Editing a nanobody against a DUF6894 family protein

A tryptophan sits among acidic side chains on a helix of the target, a DUF6894 family protein from Brevundimonas. That helix and the neighboring strands form the site for a nanobody binder. All structures and binding effects described here are computed, and none has been measured.

Target sequence: MPRYFLHLRRGAEAFLDTEGSEFRDLEALRAAALHDARDTMSWDIKEGRLDLRFRIEAEDRSGQVVFTLGFDEAVTILSPDIALEDC

Starting nanobody: EVQLVESGGGLVQPGGSLRLSCAASGGTSSGPETGWFRQAPGKEREFVAAIISSKGWTAYADSVKGRFTISADNSKNTAYLQMNSLKPEDTAVYYCAKGGPFYYNDWGQGTLVTVSS

The predicted pose of the binder on its target:
Amino acid sequence: MPRYFLHLRRGAEAFLDTEGSEFRDLEALRAAALHDARDTMSWDIKEGRLDLRFRIEAEDRSGQVVFTLGFDEAVTILSPDIALEDC
Amino acid sequence: EVQLVESGGGLVQPGGSLRLSCAASGGTSSGPETGWFRQAPGKEREFVAAIISSKGWTAYADSVKGRFTISADNSKNTAYLQMNSLKPEDTAVYYCAKGGPFYYNDWGQGTLVTVSS
């Protein structure tokens, strides 16, 4: 199975996954990225913080980016419809 | 509330090595990230390295890449900073901190590293 690396990025800042993991296919890799994003957000939400500027960046062994997953793509955010006409 | 205690600082010659430890105790949750910062006399505190222990995610300042390695031992609630190929410009008080990604709520008291002939 191919090895991929799931990095945590926010702008120029990054936490790198140096070990990587093997995944059967890109569907399994994307599910792992989604889990990592939501796991990170769950801690931050307990601290009253939600930073949607983060993304998970998936790379293969050659360093090629195979996809990215923004934190805004990992959850559905529903807001009160109190200022609809102000947008 | 988490208590953070740094250890392992000292006097070392250029090219030498030191290993710093950051032991966490107390509190029910201390955050997923442990970071190391340093402050030399008359300078602002600067980021050195960090690890998110739940995933093994690491980050390094450019000035220390290839020379310093951060790691964690979850069974001891301790993070380590292995500092190799030390230079006089690495002389500083080193602080550990805990929090979430790129933000820090709790800080240690610091441990002095002096790199000098």
């Amino acid at each position: 199975m191919p090895r991929y690396f799931l990095h945590l990025r926010r702008g120029a800042e990054a936490f790198l996954d140096t070990e990587g993991s093997e995944f059967r296919d890109l569907e399994a890799l994307r599910a792992a990225a989604l889990h990592d994003a939501r796991d990170t957000m769950s801690w931050d939400i307990k601290e009253g913080r939600l930073d949607l500027r983060f993304r998970i960046e998936a790379e293969d062994r050659s360093g090629q980016v195979v996809f990215t997953l923004g934190f805004d793509e990992a959850v559905t955010i529903l807001s009160p419809d109190i200022a609809l006409e102000d947008c | 509330e988490v208590q953070l205690v740094e250890s392992g600082g000292g006097l070392v010659q250029p090219g030498g090595s030191l290993r710093l430890s950051c032991a966490a105790s107390g509190g029910t949750s201390s955050g997923p990230e442990t970071g190391w910062f340093r402050q030399a006399p008359g300078k602002e505190r600067e980021f050195v390295a960090a690890i998110i222990s739940s995933k093994g995610w690491t980050a390094y300042a450019d000035s220390v890449k290839g020379r310093f390695t951060i790691s964690a031992d979850n069974s001891k609630n301790t993070a380590y900073l292995q500092m190799n190929s030390l230079k006089p410009e690495d002389t500083a008080v080193y602080y550990c901190a805990k929090g979430g990604p790129f933000y820090y709520n709790d800080w240690g008291q610091g441990t002095l590293v002096t790199v000098s002939s």

Residues are numbered sequentially along each chain, without an antibody numbering scheme. At the start, binder S29 and P32 in CDR1 rest on the tryptophan, target W43. In CDR2, binder K55 forms a salt bridge with target D36, while binder W57 lies between helix and strands. Binder P101, F102 and Y103 supply the CDR3 contacts. Each design is made from, and compared with, the best design so far.

1. A59V/G100Y is predicted to be strongly deleterious. In CDR2, valine keeps alanine's contact with target F15. In CDR3, where glycine only grazes target D44, tyrosine packs against target W43 and E47 and hydrogen-bonds to the latter. These added contacts do not explain the loss, though the loop may need glycine's backbone freedom.

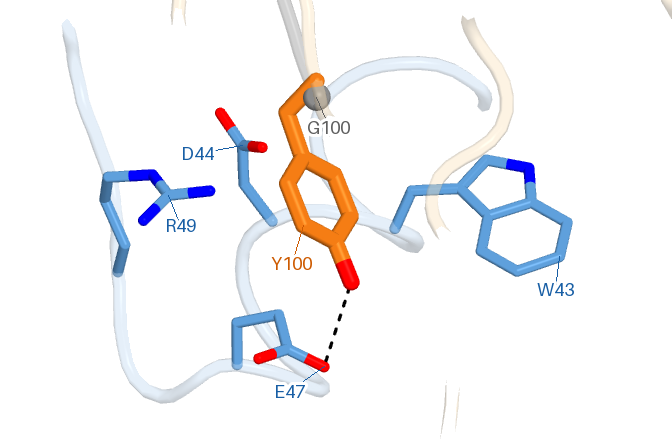
G100Y near target W43, D44, E47 and R49, with the old side chain gray, the new one orange and target residues blue. Dashes in these pictures mark polar contacts in a single prediction; a bond that most other predictions lack is treated as absent in the text.

2. I52V/W57Y is also predicted to be strongly deleterious, and the complex cannot be modelled reliably. Both edits shrink CDR2 side chains. The original isoleucine touches target F15, and the tryptophan contacts target L8, F15, D17, D36 and I56 while hydrogen-bonding to the backbone of L6. Tyrosine plausibly cannot reproduce that fit, but the two edits are not separated.

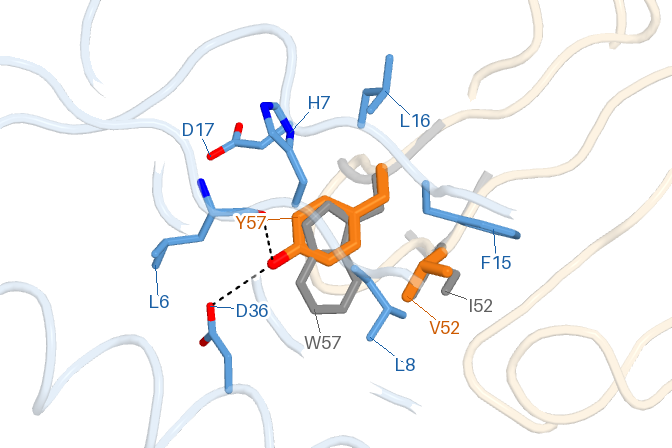
W57Y and I52V with target L6, L8, F15, D17 and D36.

3. For S54Y/Y103D, the prediction is strongly deleterious. The new CDR2 tyrosine packs on target D39 and W43, where serine only skims D39. At binder position 103, tyrosine's hydrogen bond to target D44 and its packing on R49 give way to a faint contact with R49. Aspartate is short, and its charge may be unwelcome near target D44 and E47.

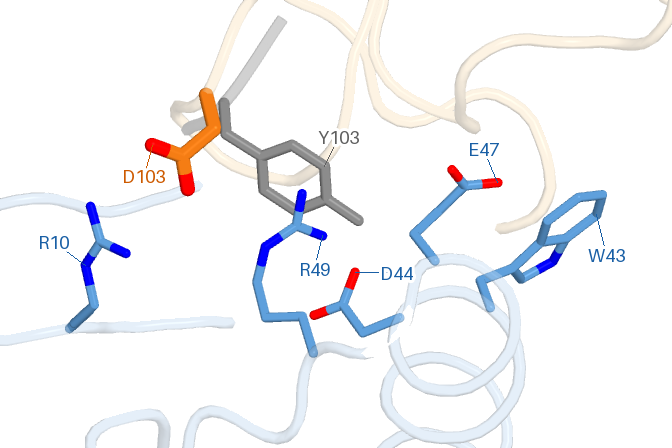
Y103D among target R10, D44, E47 and R49.

4. A strongly deleterious effect is predicted for I52F/G99Q. Binder position 52 trades its contact with target F15 for one with T40, and binder F102 loses target R10. In CDR3, glutamine merely brushes target E47 and R49, as glycine does W43. Designs with a smaller and a larger residue at position 52 have now both suffered, which may indicate a close fit for isoleucine.

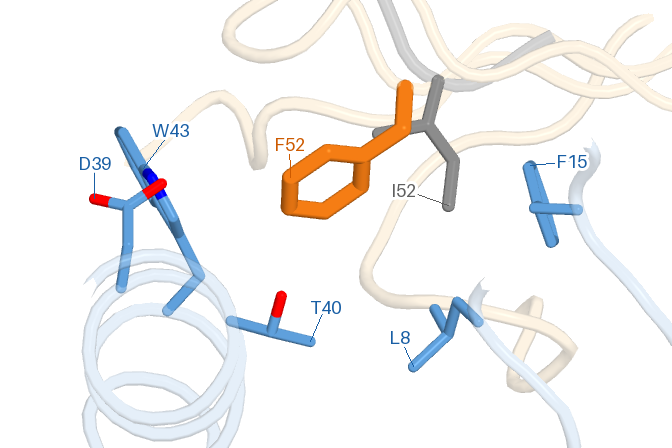
I52F beside target F15, T40 and W43.

5. G31M/P32T/A59M is predicted to be deleterious. CDR1 meets target W43 much as before, lightly at position 31 and more fully at 32. Methionine 59 reaches target A14 as well as F15, while binder F102 loses A14, so one contact may displace the other. Replacing glycine and proline could also change the shape of CDR1.

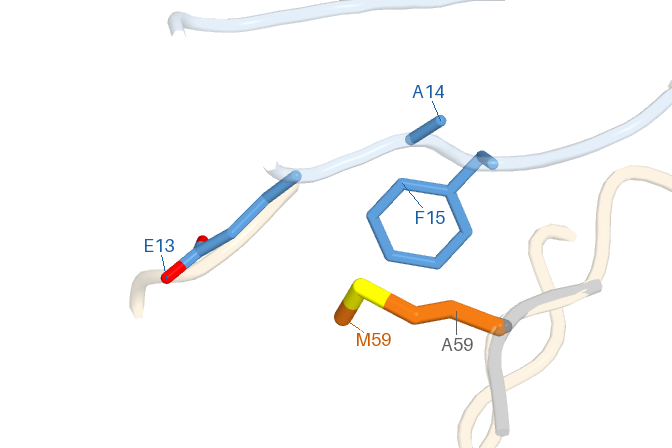
A59M against target E13, A14 and F15.

6. G31W/S54Y/A59S likewise has a deleterious predicted effect. Tryptophan finds no lasting partner in place of glycine's light touch on target W43. Tyrosine 54 packs on target D39 and W43 and hydrogen-bonds to T40, while serine 59 keeps target F15 and bonds to the backbone of A14. The contacts leave the decline unexplained, although new hydrogen bonds must repay the cost of displacing water.

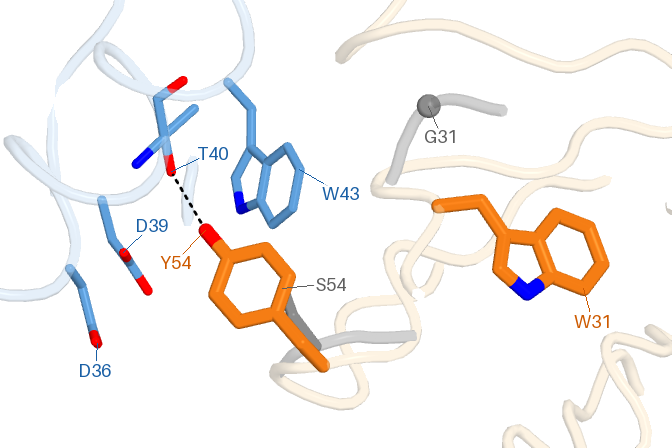
S54Y and G31W with target D36, D39, T40 and W43.

7. S29G/T58S is predicted to be neutral, so the starting nanobody remains the best design so far. Binder position 29 gives up packing on target W43 for a glancing contact with E47. Position 58 in CDR2 keeps its hydrogen bond to target L16, which joins the two backbones and needs no particular side chain. Binder Y103 bonds to target R10 and D51, as it also does in designs 5 and 6, so those bonds are a poor guide to outcome.

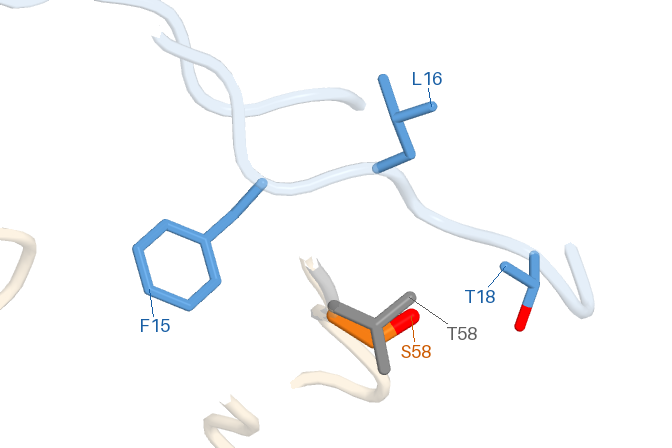
T58S alongside target F15, L16 and T18.

8. With T58Q/G100F, the predicted effect is deleterious. Glutamine preserves the backbone bond to target L16. Phenylalanine, unlike glycine, packs on target W43 and E47, much as tyrosine does in design 1. Binder K55 gains a salt bridge to target D39, but binder F102 loses target A14. A ring at position 100 may disturb the rest of CDR3.

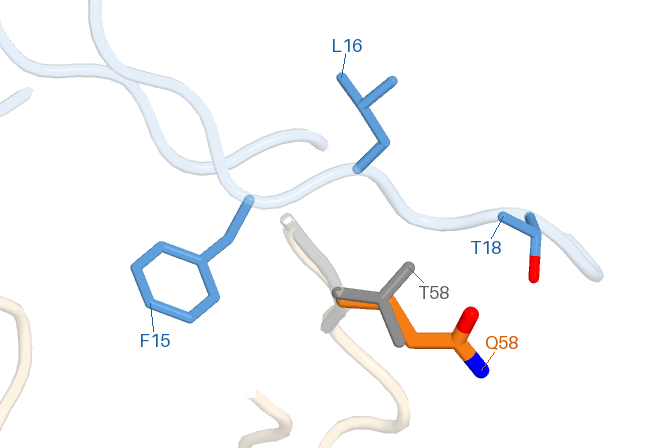
T58Q alongside target F15, L16 and T18.

9. E33L/P101R/Y103R comes out as neutral in the prediction and is not carried forward. In CDR1, leucine retains glutamate's contact with target F15. Arginine 101 keeps proline's packing on target L8, T40 and F54 and adds a salt bridge to D44. Position 103 loses tyrosine's contacts, and the CDR3 backbone now bonds to target E47. Binder F102 leaves target R10, E13 and A14 and meets D44. Gains on the acidic helix may offset losses on the strand.

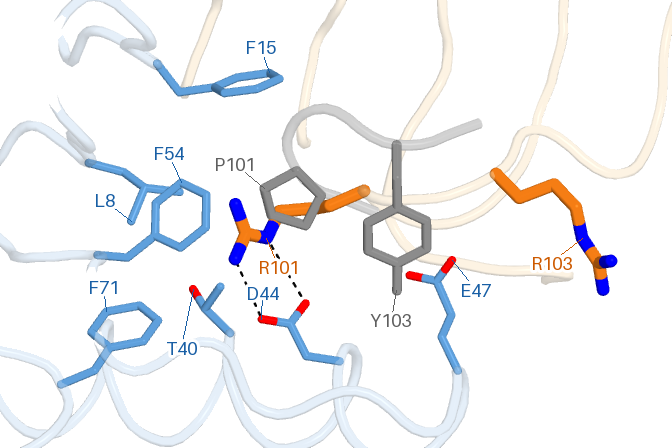
P101R and Y103R with target L8, T40, D44, E47 and F54.

10. G31Y/P101G is predicted to be deleterious. Tyrosine 31 packs on target W43, which glycine only grazes. Removing proline forfeits packing on target L8, T40 and F54, and new backbone bonds from CDR3 to target R10 and R49 appear instead. Since both proline and arginine cover that largely nonpolar patch, position 101 probably needs a side chain to fill it.

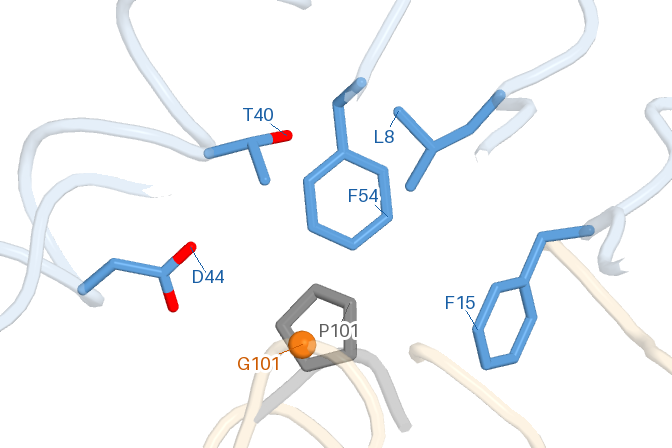
P101G facing target L8, T40 and F54.

11. The prediction for G31N/T58I is beneficial, making this the best design so far, and both edits are carried forward. Asparagine only brushes target E47, in place of glycine's slight contact with W43. Isoleucine retains the backbone bond to target L16 and adds packing on T18, whose methyl group suits a nonpolar neighbor. Binder I52 also gains target W43, and binder K55 forms a salt bridge to target D39. Better seating of CDR2 is a plausible cause, though neither edit is tested alone.

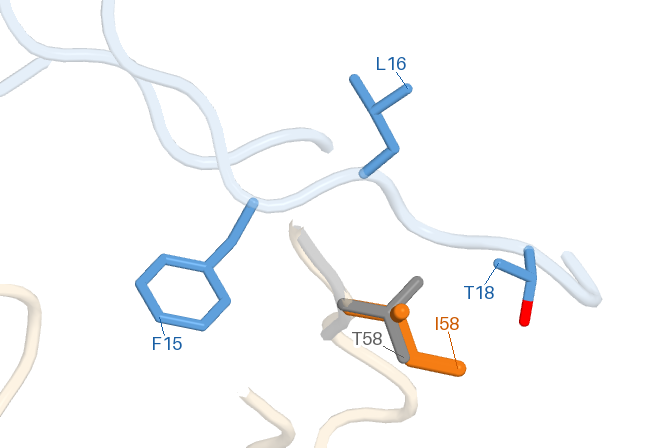
T58I alongside target F15, L16 and T18.

12. E33D/G100I is predicted to be deleterious. The shorter acid still contacts target F15. Isoleucine packs on target W43 and D44, where glycine stays at the margin of D44 and R49. Binder P101 shifts from target T40 toward W43, and binder F102 loses target A14. Every bulky replacement for glycine 100 so far accompanies a decline, suggesting that CDR3 sits better without one.

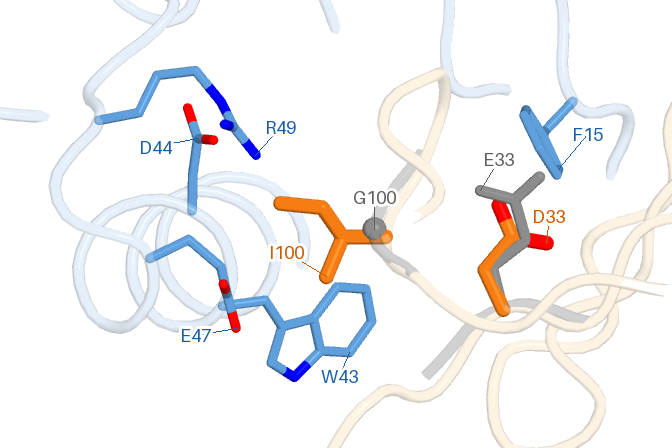
G100I and E33D with target F15, W43, D44 and E47.

13. A deleterious effect is predicted for I58V/F102G/N105D. Valine keeps the backbone bond to target L16 but no longer packs on T18. Glycine abandons the phenylalanine's contacts with target R10, E13, A14, F15 and F54. Aspartate 105 in CDR3 loses asparagine's hydrogen bond to target E47, which would tend to repel it. Each edit removes a contact, so any could contribute.

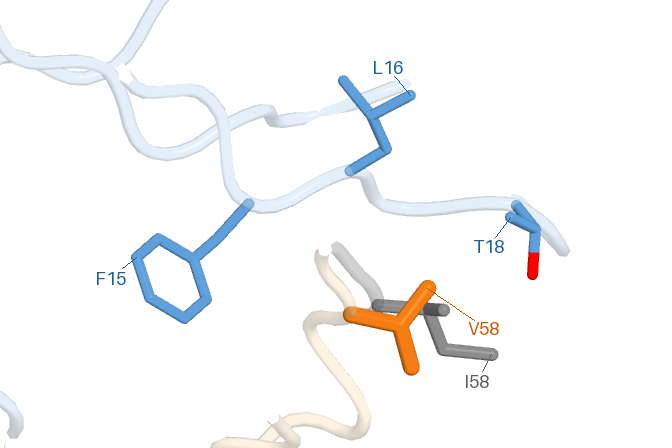
I58V alongside target F15, L16 and T18.

14. G56S/I58Y/Y103R is predicted to be beneficial, and all three edits pass into the new best design so far. In CDR2, serine packs on and hydrogen-bonds to target E19, replacing glycine's backbone bond to T18. Tyrosine 58 preserves isoleucine's contacts with target L16 and T18. Arginine 103 exchanges hydrogen bonds to target R10 and D51 for a salt bridge to D44, and packs on E47 and R49 despite the latter's like charge. Y103R makes no such bridge in neutral design 9, where arginine 101 takes D44, so its value may depend on its neighbors.

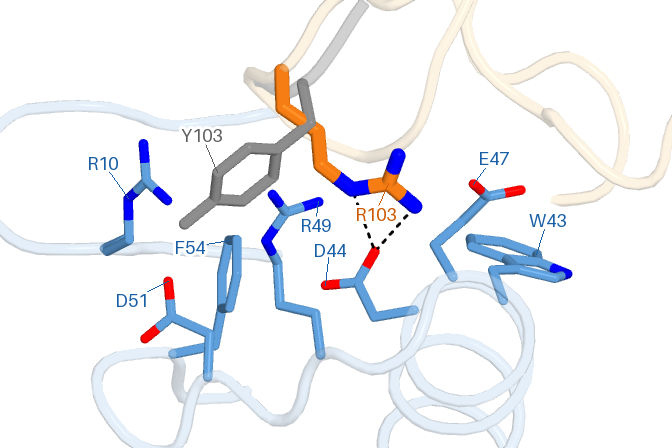
Y103R among target R10, D44, E47, R49 and D51.

15. K55F/F102Y is predicted to be strongly deleterious and yields no dependable model of the complex. The original lysine lies against target W43 and forms salt bridges with D36 and D39, which phenylalanine cannot do. Tyrosine adds a hydroxyl to the ring that contacts target E13, A14, F15 and F54. Lost charge pairing is a likely cause, but the hydroxyl may also fit poorly.

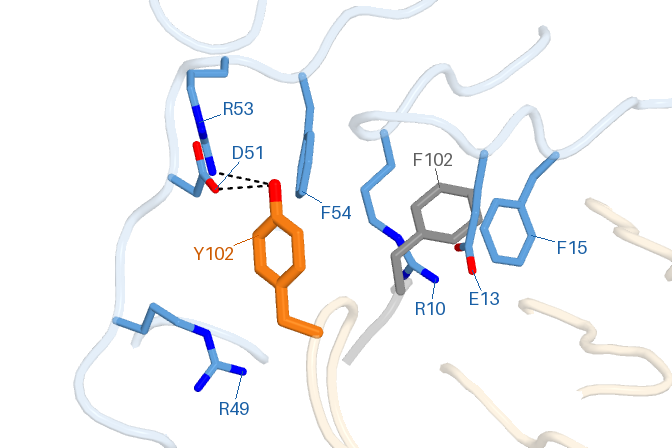
F102Y near target R10, E13, F15 and F54.

16. For Y58N/R103L, the predicted effect is strongly deleterious. Asparagine keeps tyrosine's contacts with target L16 and T18, though it offers less nonpolar surface. Leucine still packs on target R49 but loses arginine's salt bridge to D44 and its contact with E47. Binder W57 and P101 both lose target W43. Position 103 may need a long side chain that can donate hydrogen bonds, as tyrosine and arginine do.

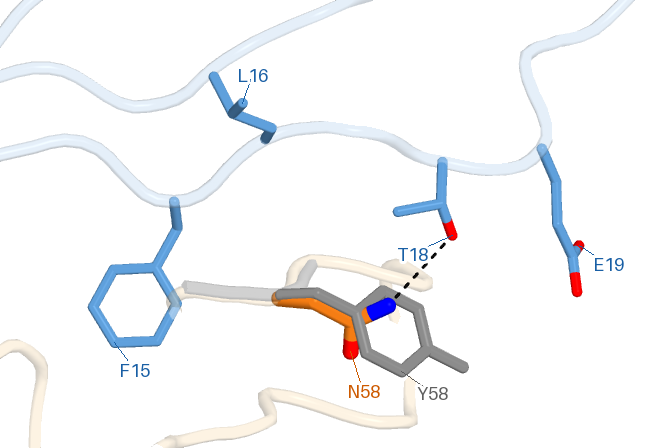
Y58N alongside target L16, T18 and E19.

Design 14 is the best overall. It differs from the start by G31N/G56S/T58Y/Y103R and is predicted to bind better, with a confidently modelled interface.

Final nanobody: EVQLVESGGGLVQPGGSLRLSCAASGGTSSNPETGWFRQAPGKEREFVAAIISSKSWYAYADSVKGRFTISADNSKNTAYLQMNSLKPEDTAVYYCAKGGPFRYNDWGQGTLVTVSS

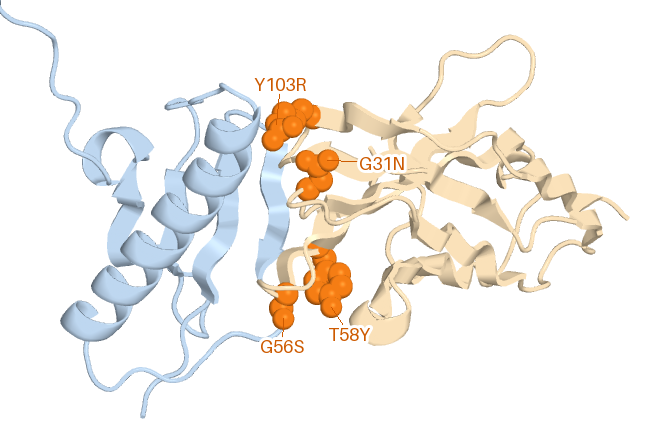
The final complex, with the target pale blue, the binder pale orange and side chains that differ from the start shown as orange spheres.

The predictions favor a binder that covers the target's nonpolar residues and answers its acidic helix with positive charge. Binder I52 and W57 supply nonpolar bulk against target F15 and W43, while P101 and F102 extend the packing to target F54. Binder K55 pairs with target D36 and D39, and binder R103 with target D44. Along the strand, binder position 58 keeps its backbone bond to target L16 and does best with isoleucine or tyrosine against T18, while binder S56 offers a hydroxyl to target E19.

The predictions disfavor designs that enlarge binder G100, put large side chains at 31 or 54, replace I52, K55, W57 or A59, strip 101 or 102 to glycine, or place aspartate or leucine at 103. Because every design combines edits, these preferences are inferences from patterns. Extra contacts alone are an unreliable guide to predicted binding at this site.